# A nanobody against a helix-turn-helix transcriptional regulator

The target is a helix-turn-helix transcriptional regulator from the Patescibacteria group.

Target sequence: MQTQLSLGQKIRYARRSLGMSQKELGEMLNLSDKAVSAYEVGRAVPPIETLKDISKFTSKPMSYFINESTKTEQTIAEKIASIEEELRQIKEMLSNQENS

Starting nanobody, numbered sequentially: QVQLVESGGGSVQAGGSLRLSCAASGNISSLLNIGWFRQAPGKEREGVAALYLPGSFPYYADSVKGRFTVSLDNAKNTVYLQMNSLKPEDTALYYCAARRIGSPGGGSLFFSADYWGQGTQVTVSA

This is the structural model for those sequences.
Amino acid sequence: MQTQLSLGQKIRYARRSLGMSQKELGEMLNLSDKAVSAYEVGRAVPPIETLKDISKFTSKPMSYFINESTKTEQTIAEKIASIEEELRQIKEMLSNQENS
Amino acid sequence: QVQLVESGGGSVQAGGSLRLSCAASGNISSLLNIGWFRQAPGKEREGVAALYLPGSFPYYADSVKGRFTVSLDNAKNTVYLQMNSLKPEDTALYYCAARRIGSPGGGSLFFSADYWGQGTQVTVSA
């Protein structure tokens, strides 16, 4: 499915969200930029210890990388939070306007 | 905006120690890296030691490994550079510097910085 993210795509998105180059992430991992690129495009699979470091350096939990997930699932949680905030605001408006 | 204020510079004889402090204020939750650069007279500015803030992961230039230690006091939002076994070659103006999350990266070993302190002088006599 086009909405499914590969492990490599998850690594790339996590890195890019921080503004890191492949070379910078590679330096943190003690790896070349070519090794990082290989992980991101799926030519190689990082060892579990490397993936733990990626999780740490990108502030994404291991579950983000290991579990099947999509951008849609992440967006749904954000939408729920937004709806909850709107409901809170509507309740406040009703209290202020005497149920107008 | 982030403001960085260094302190702790001074003069010391070779083999001595100094500790530099960098107090960070403002929107510090927006920072990815914070660390130390130095510039000796007639030389280009170089990275010394930095803390990658996710997980508080330290990293160092080869010339200072084993002698310098970077650390963070989260309660004071202050980054320290403990400098031991100082050499005359360590004489420089030392800058605290920081990079925002999402800001494009710079060089290969050390980050491109968005915020800079004024610098504190370290002088090591033979």

All structures and outcomes here are computed, and none has been tested experimentally.

## The CDR2 and CDR3 loops

The starting binder is the first template, the design each variant is compared with. What does Gly55Thr + Phe57Ile in CDR2 do?

Result: Predicted affinity falls. Neither design has a reliable binding position, so contacts cannot explain the difference.

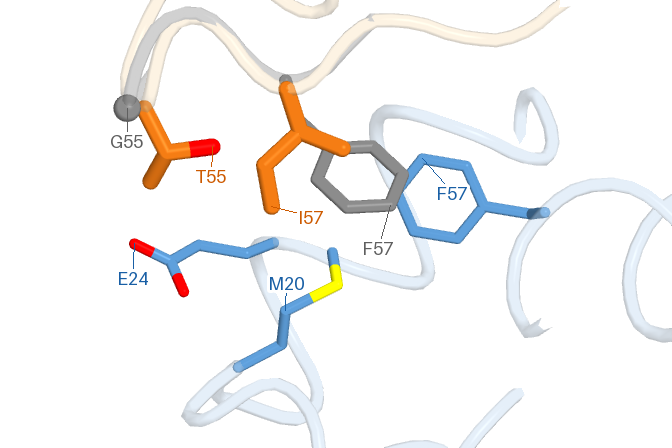
Gly55Thr + Phe57Ile with target Met20, Glu24 and Phe57, the old binder overlaid on the new pose (old side chains gray, new orange, target blue). Only one of the repeated predictions is pictured each time, with dashes for its possible hydrogen bonds; a bond that most other predictions lack is treated as absent in the text.

What happens with Gly102Gln + Gly105His in CDR3?

Result: Computed binding goes down. Two flexible glycines gain polar side chains, but placement on the target stays uncertain.

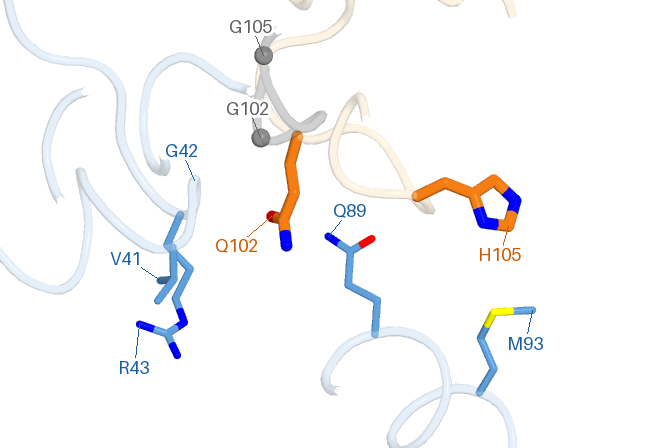
Gly102Gln + Gly105His with target Val41, Arg43 and Gln89, the old binder overlaid on the new pose.

How does Tyr52Ser + Gly107Leu fare?

Result: It is predicted to weaken binding. CDR2 loses a ring and CDR3 gains bulk, with no dependable contacts to interpret.

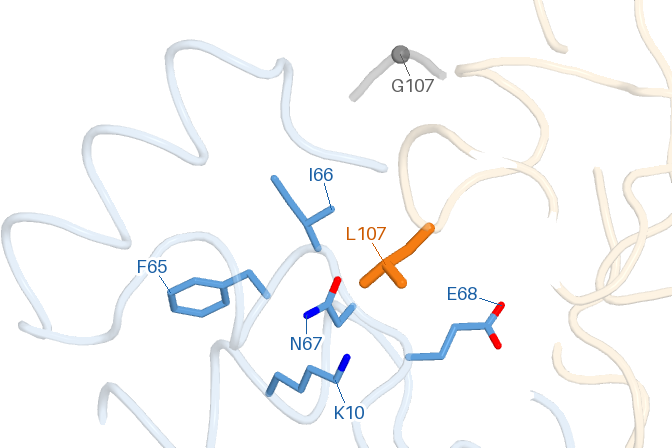
Gly107Leu with target Lys10, Phe65 and Ile66, the old binder overlaid on the new pose.

What about Tyr52Val + Phe57Ser?

Result: This is a predicted loss. Two CDR2 rings give way to smaller side chains, and the pose remains unresolved.

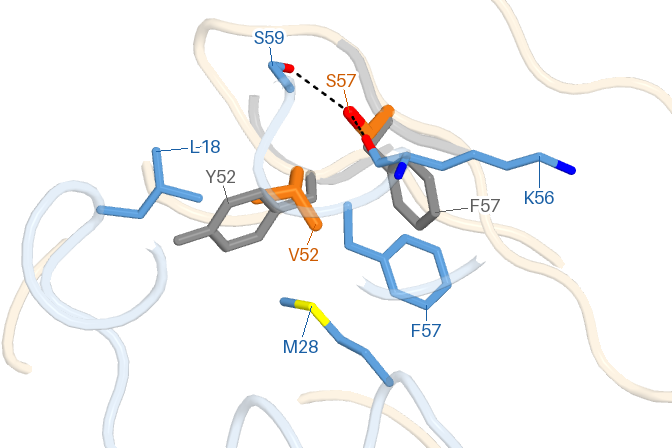
Tyr52Val + Phe57Ser with target Leu18, Met28 and Phe57, the old binder overlaid on the new pose.

What follows from Tyr52Asp + Phe57Tyr?

Result: The pair is predicted to destabilize the complex. It adds a negative charge and a hydroxyl to CDR2, neither with an identifiable partner.

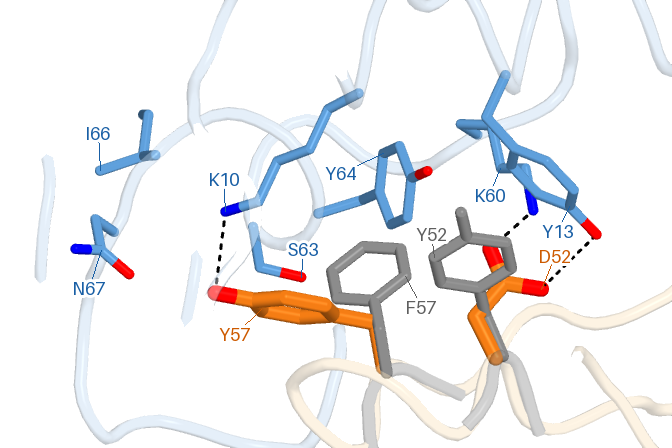
Tyr52Asp + Phe57Tyr with target Tyr13, Lys60 and Tyr64, the old binder overlaid on the new pose.

And Tyr52Pro + Leu109Ser?

Result: Predicted affinity falls. Proline constrains the CDR2 backbone and serine makes CDR3 more polar, but without a trustworthy pose the cause is unknown.

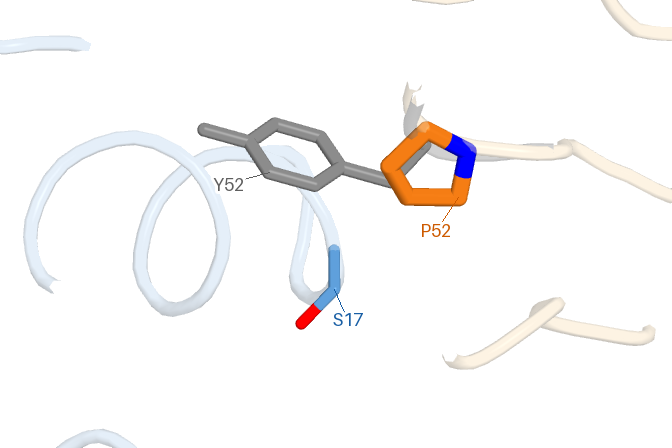
Tyr52Pro with target Ser17, the old binder overlaid on the new pose.

What does Pro54Ala + Leu109Pro do?

Result: Computed binding goes up, and this variant becomes the template. A defined pose emerges, with binder Ala54 grazing target Lys56, Phe57 and Ser59, and binder Pro109 resting against target Glu24. Removing a proline from CDR2 and adding one to CDR3 may let the loops fit better, though neither swap can be credited alone.

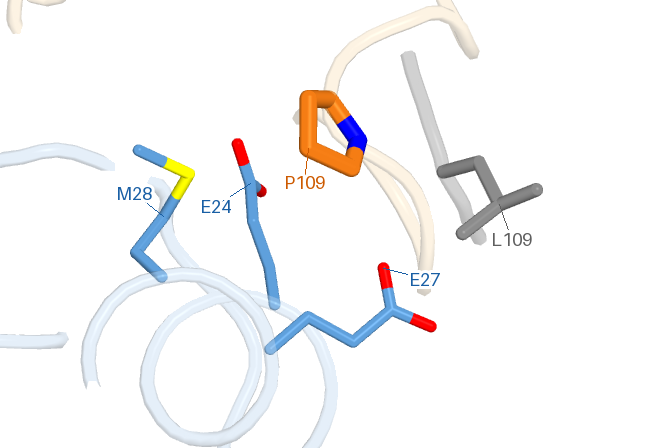
Leu109Pro with target Glu24, Glu27 and Met28, the old binder overlaid on the new pose.

## Around the target's Gly19, Glu24 and Met28

On this template, how does Arg99Ile + Pro104Ile in CDR3 fare?

Result: The predicted loss is large, and the pose becomes unreliable. In the template, binder Arg99 forms a salt bridge with target Glu24 and a hydrogen bond to the Gly19 backbone, while binder Pro104 only brushes Gly19. Isoleucine's side chain can make neither polar interaction, which makes position 99 the likelier cause.

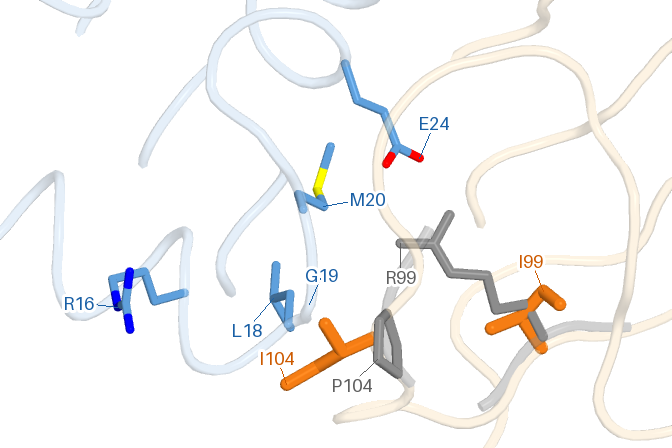
Arg99Ile + Pro104Ile overlaid on the template's pose, with target Leu18, Gly19 and Glu24.

What happens with Tyr52Asn + Pro109Leu?

Result: Predicted affinity falls sharply, leaving no clear pose. Binder Tyr52 lies against target Met20, Met28 and Phe57 and hydrogen-bonds to Glu24. Asparagine is polar but probably too small to cover that hydrophobic patch. Restoring binder Leu109 also removes the proline that sat on target Glu24, so both swaps may contribute.

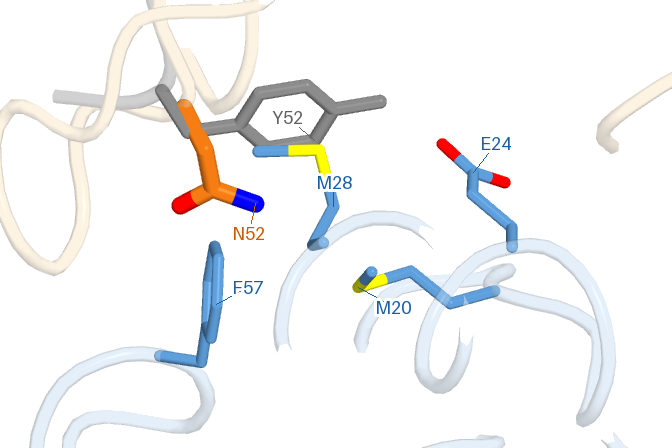
Tyr52Asn overlaid on the template's pose, with target Met20, Glu24, Met28 and Phe57.

What about Phe57Ile + Tyr59Met in CDR2?

Result: Computed binding is about unchanged, and the template stays. At binder position 57, phenylalanine touches target Asp53 and Phe57, whereas isoleucine touches Met28 and Phe57. Binder Met59 keeps the tyrosine's packing on target Glu27 and Met28 but loses its hydrogen bond to Glu27.

As the pose shifts, binder Leu32 reaches target Met20 and binder Gly105 loses a backbone hydrogen bond to target Gly19. The gains and losses may cancel.

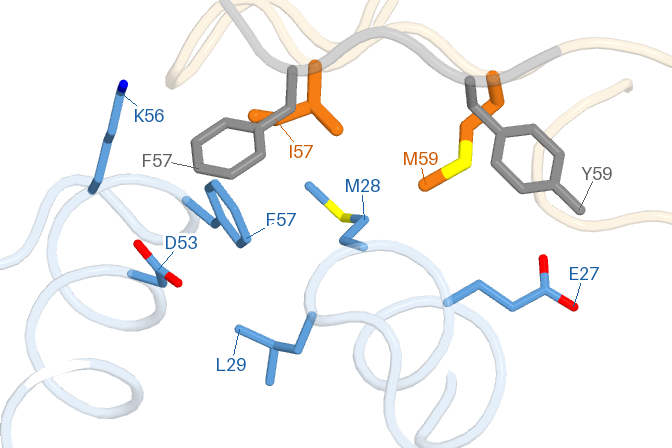
Phe57Ile + Tyr59Met with target Glu27, Met28, Asp53 and Phe57.

What follows from Tyr52Leu + Arg99Leu?

Result: The swaps are predicted to weaken binding greatly, and no dependable pose remains. Leucine is hydrophobic enough for the target's methionines, but it can replace neither the tyrosine's hydrogen bond nor the arginine's salt bridge. Target Glu24 thus loses two polar partners at once, a plausible cause.

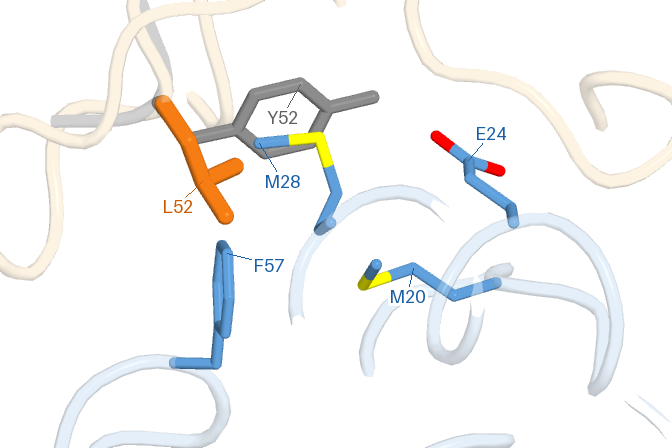
Tyr52Leu overlaid on the template's pose, with target Met20, Glu24, Met28 and Phe57.

How does Leu51Arg + Arg99His fare?

Result: Computed binding drops steeply, and placement becomes uncertain. Histidine is shorter than arginine and mostly neutral, so it probably cannot span target Gly19 and Glu24. Binder Leu51 in CDR2 has no lasting target contact, though a charge there could disturb the nanobody itself.

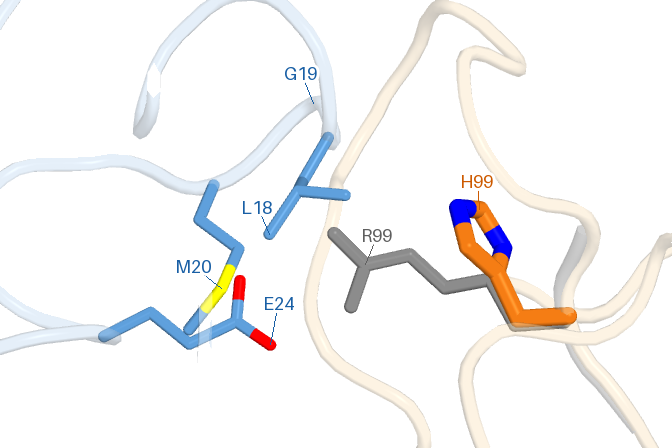
Arg99His overlaid on the template's pose, with target Leu18, Gly19, Met20 and Glu24.

And Tyr59Asn + Arg99His?

Result: This is a large predicted loss, again without a settled pose. Asparagine offers less surface than binder Tyr59 for target Glu27 and Met28. Still, all four variants lacking binder Arg99 lose the pose, which points to the arginine, although it is never swapped alone.

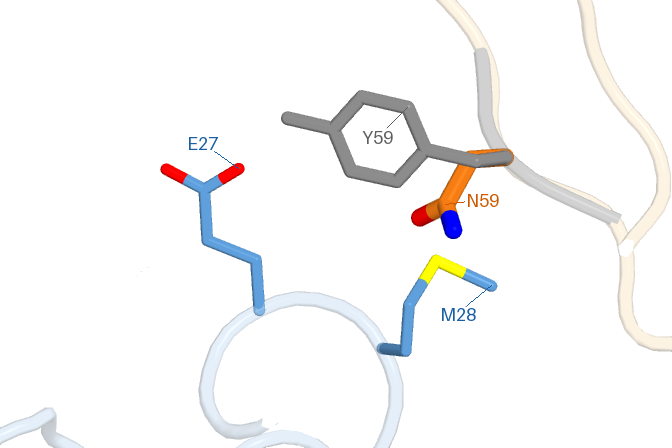
Tyr59Asn overlaid on the template's pose, with target Glu27 and Met28.

## Around the target's Ser21 and Glu27

What does Pro104Tyr + Pro109Asn in CDR3 do?

Result: Predicted affinity rises sharply, making this variant the template. Binder Tyr104 packs against target Ser21, where proline only skimmed Gly19. Binder Asn109 touches target Glu24 more lightly than proline did, so proline is not essential there.

The pose also shifts. Binder Leu32 gains packing on target Met20, binder Tyr52 on Glu24, and binder Phe57 on Glu27. Meanwhile binder Tyr52 leaves target Phe57, and binder Tyr59 loses its Glu27 hydrogen bond and Met28 contact. The benefit may come from the new ring, from freeing CDR3 of two prolines, or from both.

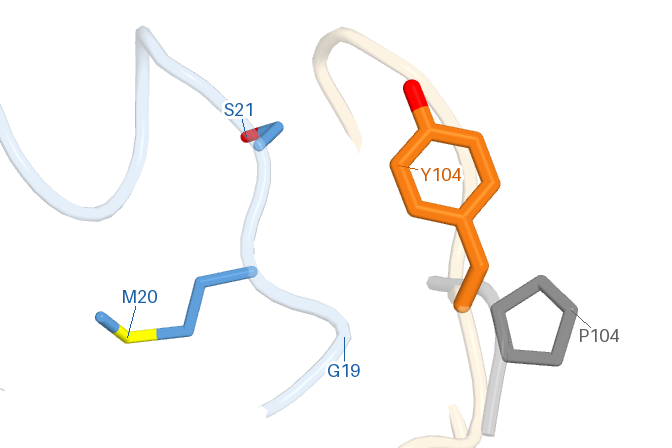
Pro104Tyr with target Gly19, Met20 and Ser21, the old binder overlaid on the new pose.

What happens with Gly55Met + Gly105Leu?

Result: The pair is predicted to destabilize the complex, so the template stays. Binder Met55 settles against target Met28 and Phe57, where glycine only grazed Lys56 and Phe57. Binder Leu105 loses the glycine's light touch on target Gly19, and the pose moves. The loops may need glycine's flexibility more than extra hydrophobic contact.

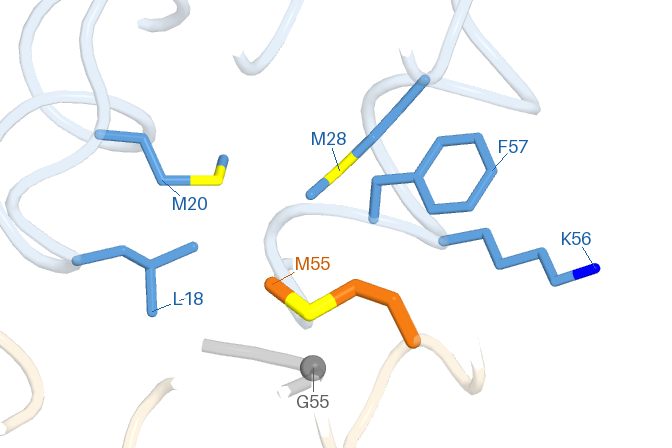
Gly55Met with target Met28, Lys56 and Phe57.

What about Ser30Asn + Phe110Leu?

Result: Computed binding goes far down. Binder position 30 in CDR1 makes no steady contact with either side chain, and binder Leu110 in CDR3 meets the same target Lys23, Glu24 and Glu27 as phenylalanine. The contacts therefore do not explain the loss. A flat ring may cover those long side chains better, or the CDR1 swap may act indirectly.

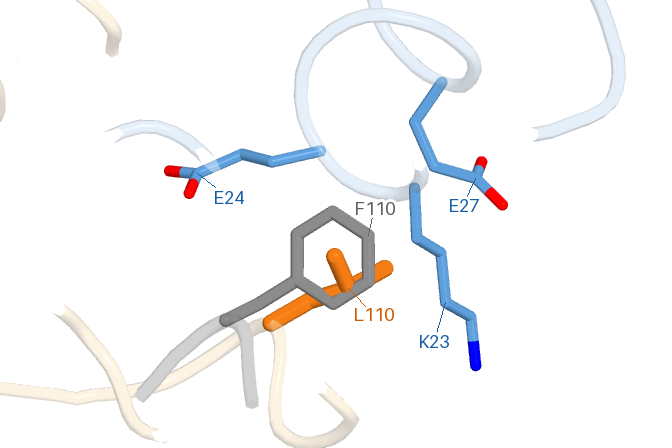
Phe110Leu with target Lys23, Glu24 and Glu27.

How does Tyr59Trp + Tyr104Trp fare?

Result: It is predicted to weaken binding substantially. Binder Trp59 moves from target Glu27 to Met28, and binder Trp104 adds Gly19 and Met20 to the Ser21 contact. Binder Tyr52 regains target Phe57, but binder Phe57 loses target Glu27 and binder Phe110 loses Lys23. The larger rings may disturb the fit along that target helix.

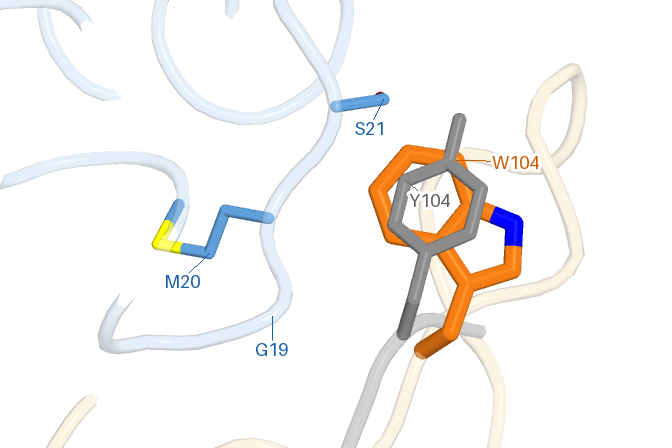
Tyr104Trp with target Gly19, Met20 and Ser21.

## What this target wants from a binder

The best design carries Pro54Ala + Pro104Tyr + Leu109Asn. It has a confidently modelled interface and a large predicted gain over the start.

Final sequence: QVQLVESGGGSVQAGGSLRLSCAASGNISSLLNIGWFRQAPGKEREGVAALYLAGSFPYYADSVKGRFTVSLDNAKNTVYLQMNSLKPEDTALYYCAARRIGSYGGGSNFFSADYWGQGTQVTVSA

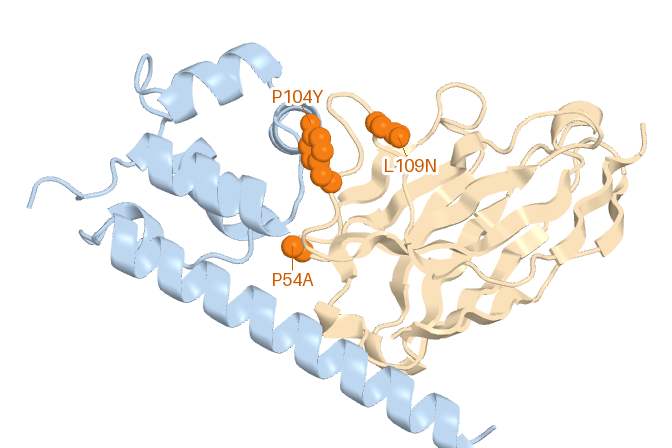
The final complex, with the target pale blue, the binder pale orange and side chains that differ from the start as orange spheres.

The predictions favor two polar partners for target Glu24. Binder Arg99 supplies a long, positive side chain that also reaches the Gly19 backbone. Binder Tyr52 supplies a hydroxyl, on a ring that covers target Met20 and Met28.

Hydrophobic side chains surround this center: binder Leu32 on target Leu18 and Met20, binder Ile101 on Leu18, and the small binder Ala54 on target Phe57. Binder Phe57 and Tyr59 pack on the helix bearing target Glu27, and an earlier template tolerates isoleucine and methionine there together.

In CDR3, the predictions favor Tyr104 against target Ser21, paired with Asn109, and Phe110 across target Lys23, Glu24 and Glu27. Binder Gly102 and Gly107 use their backbones to hydrogen-bond to target Leu18 and Ser21, respectively.

Because every variant combines two swaps, lessons about single positions remain inferences. With that limit, the predictions argue against replacing binder Arg99 or Tyr52, shrinking Phe110, adding bulk at Gly55 and Gly105, or enlarging both Tyr59 and Tyr104 to tryptophan.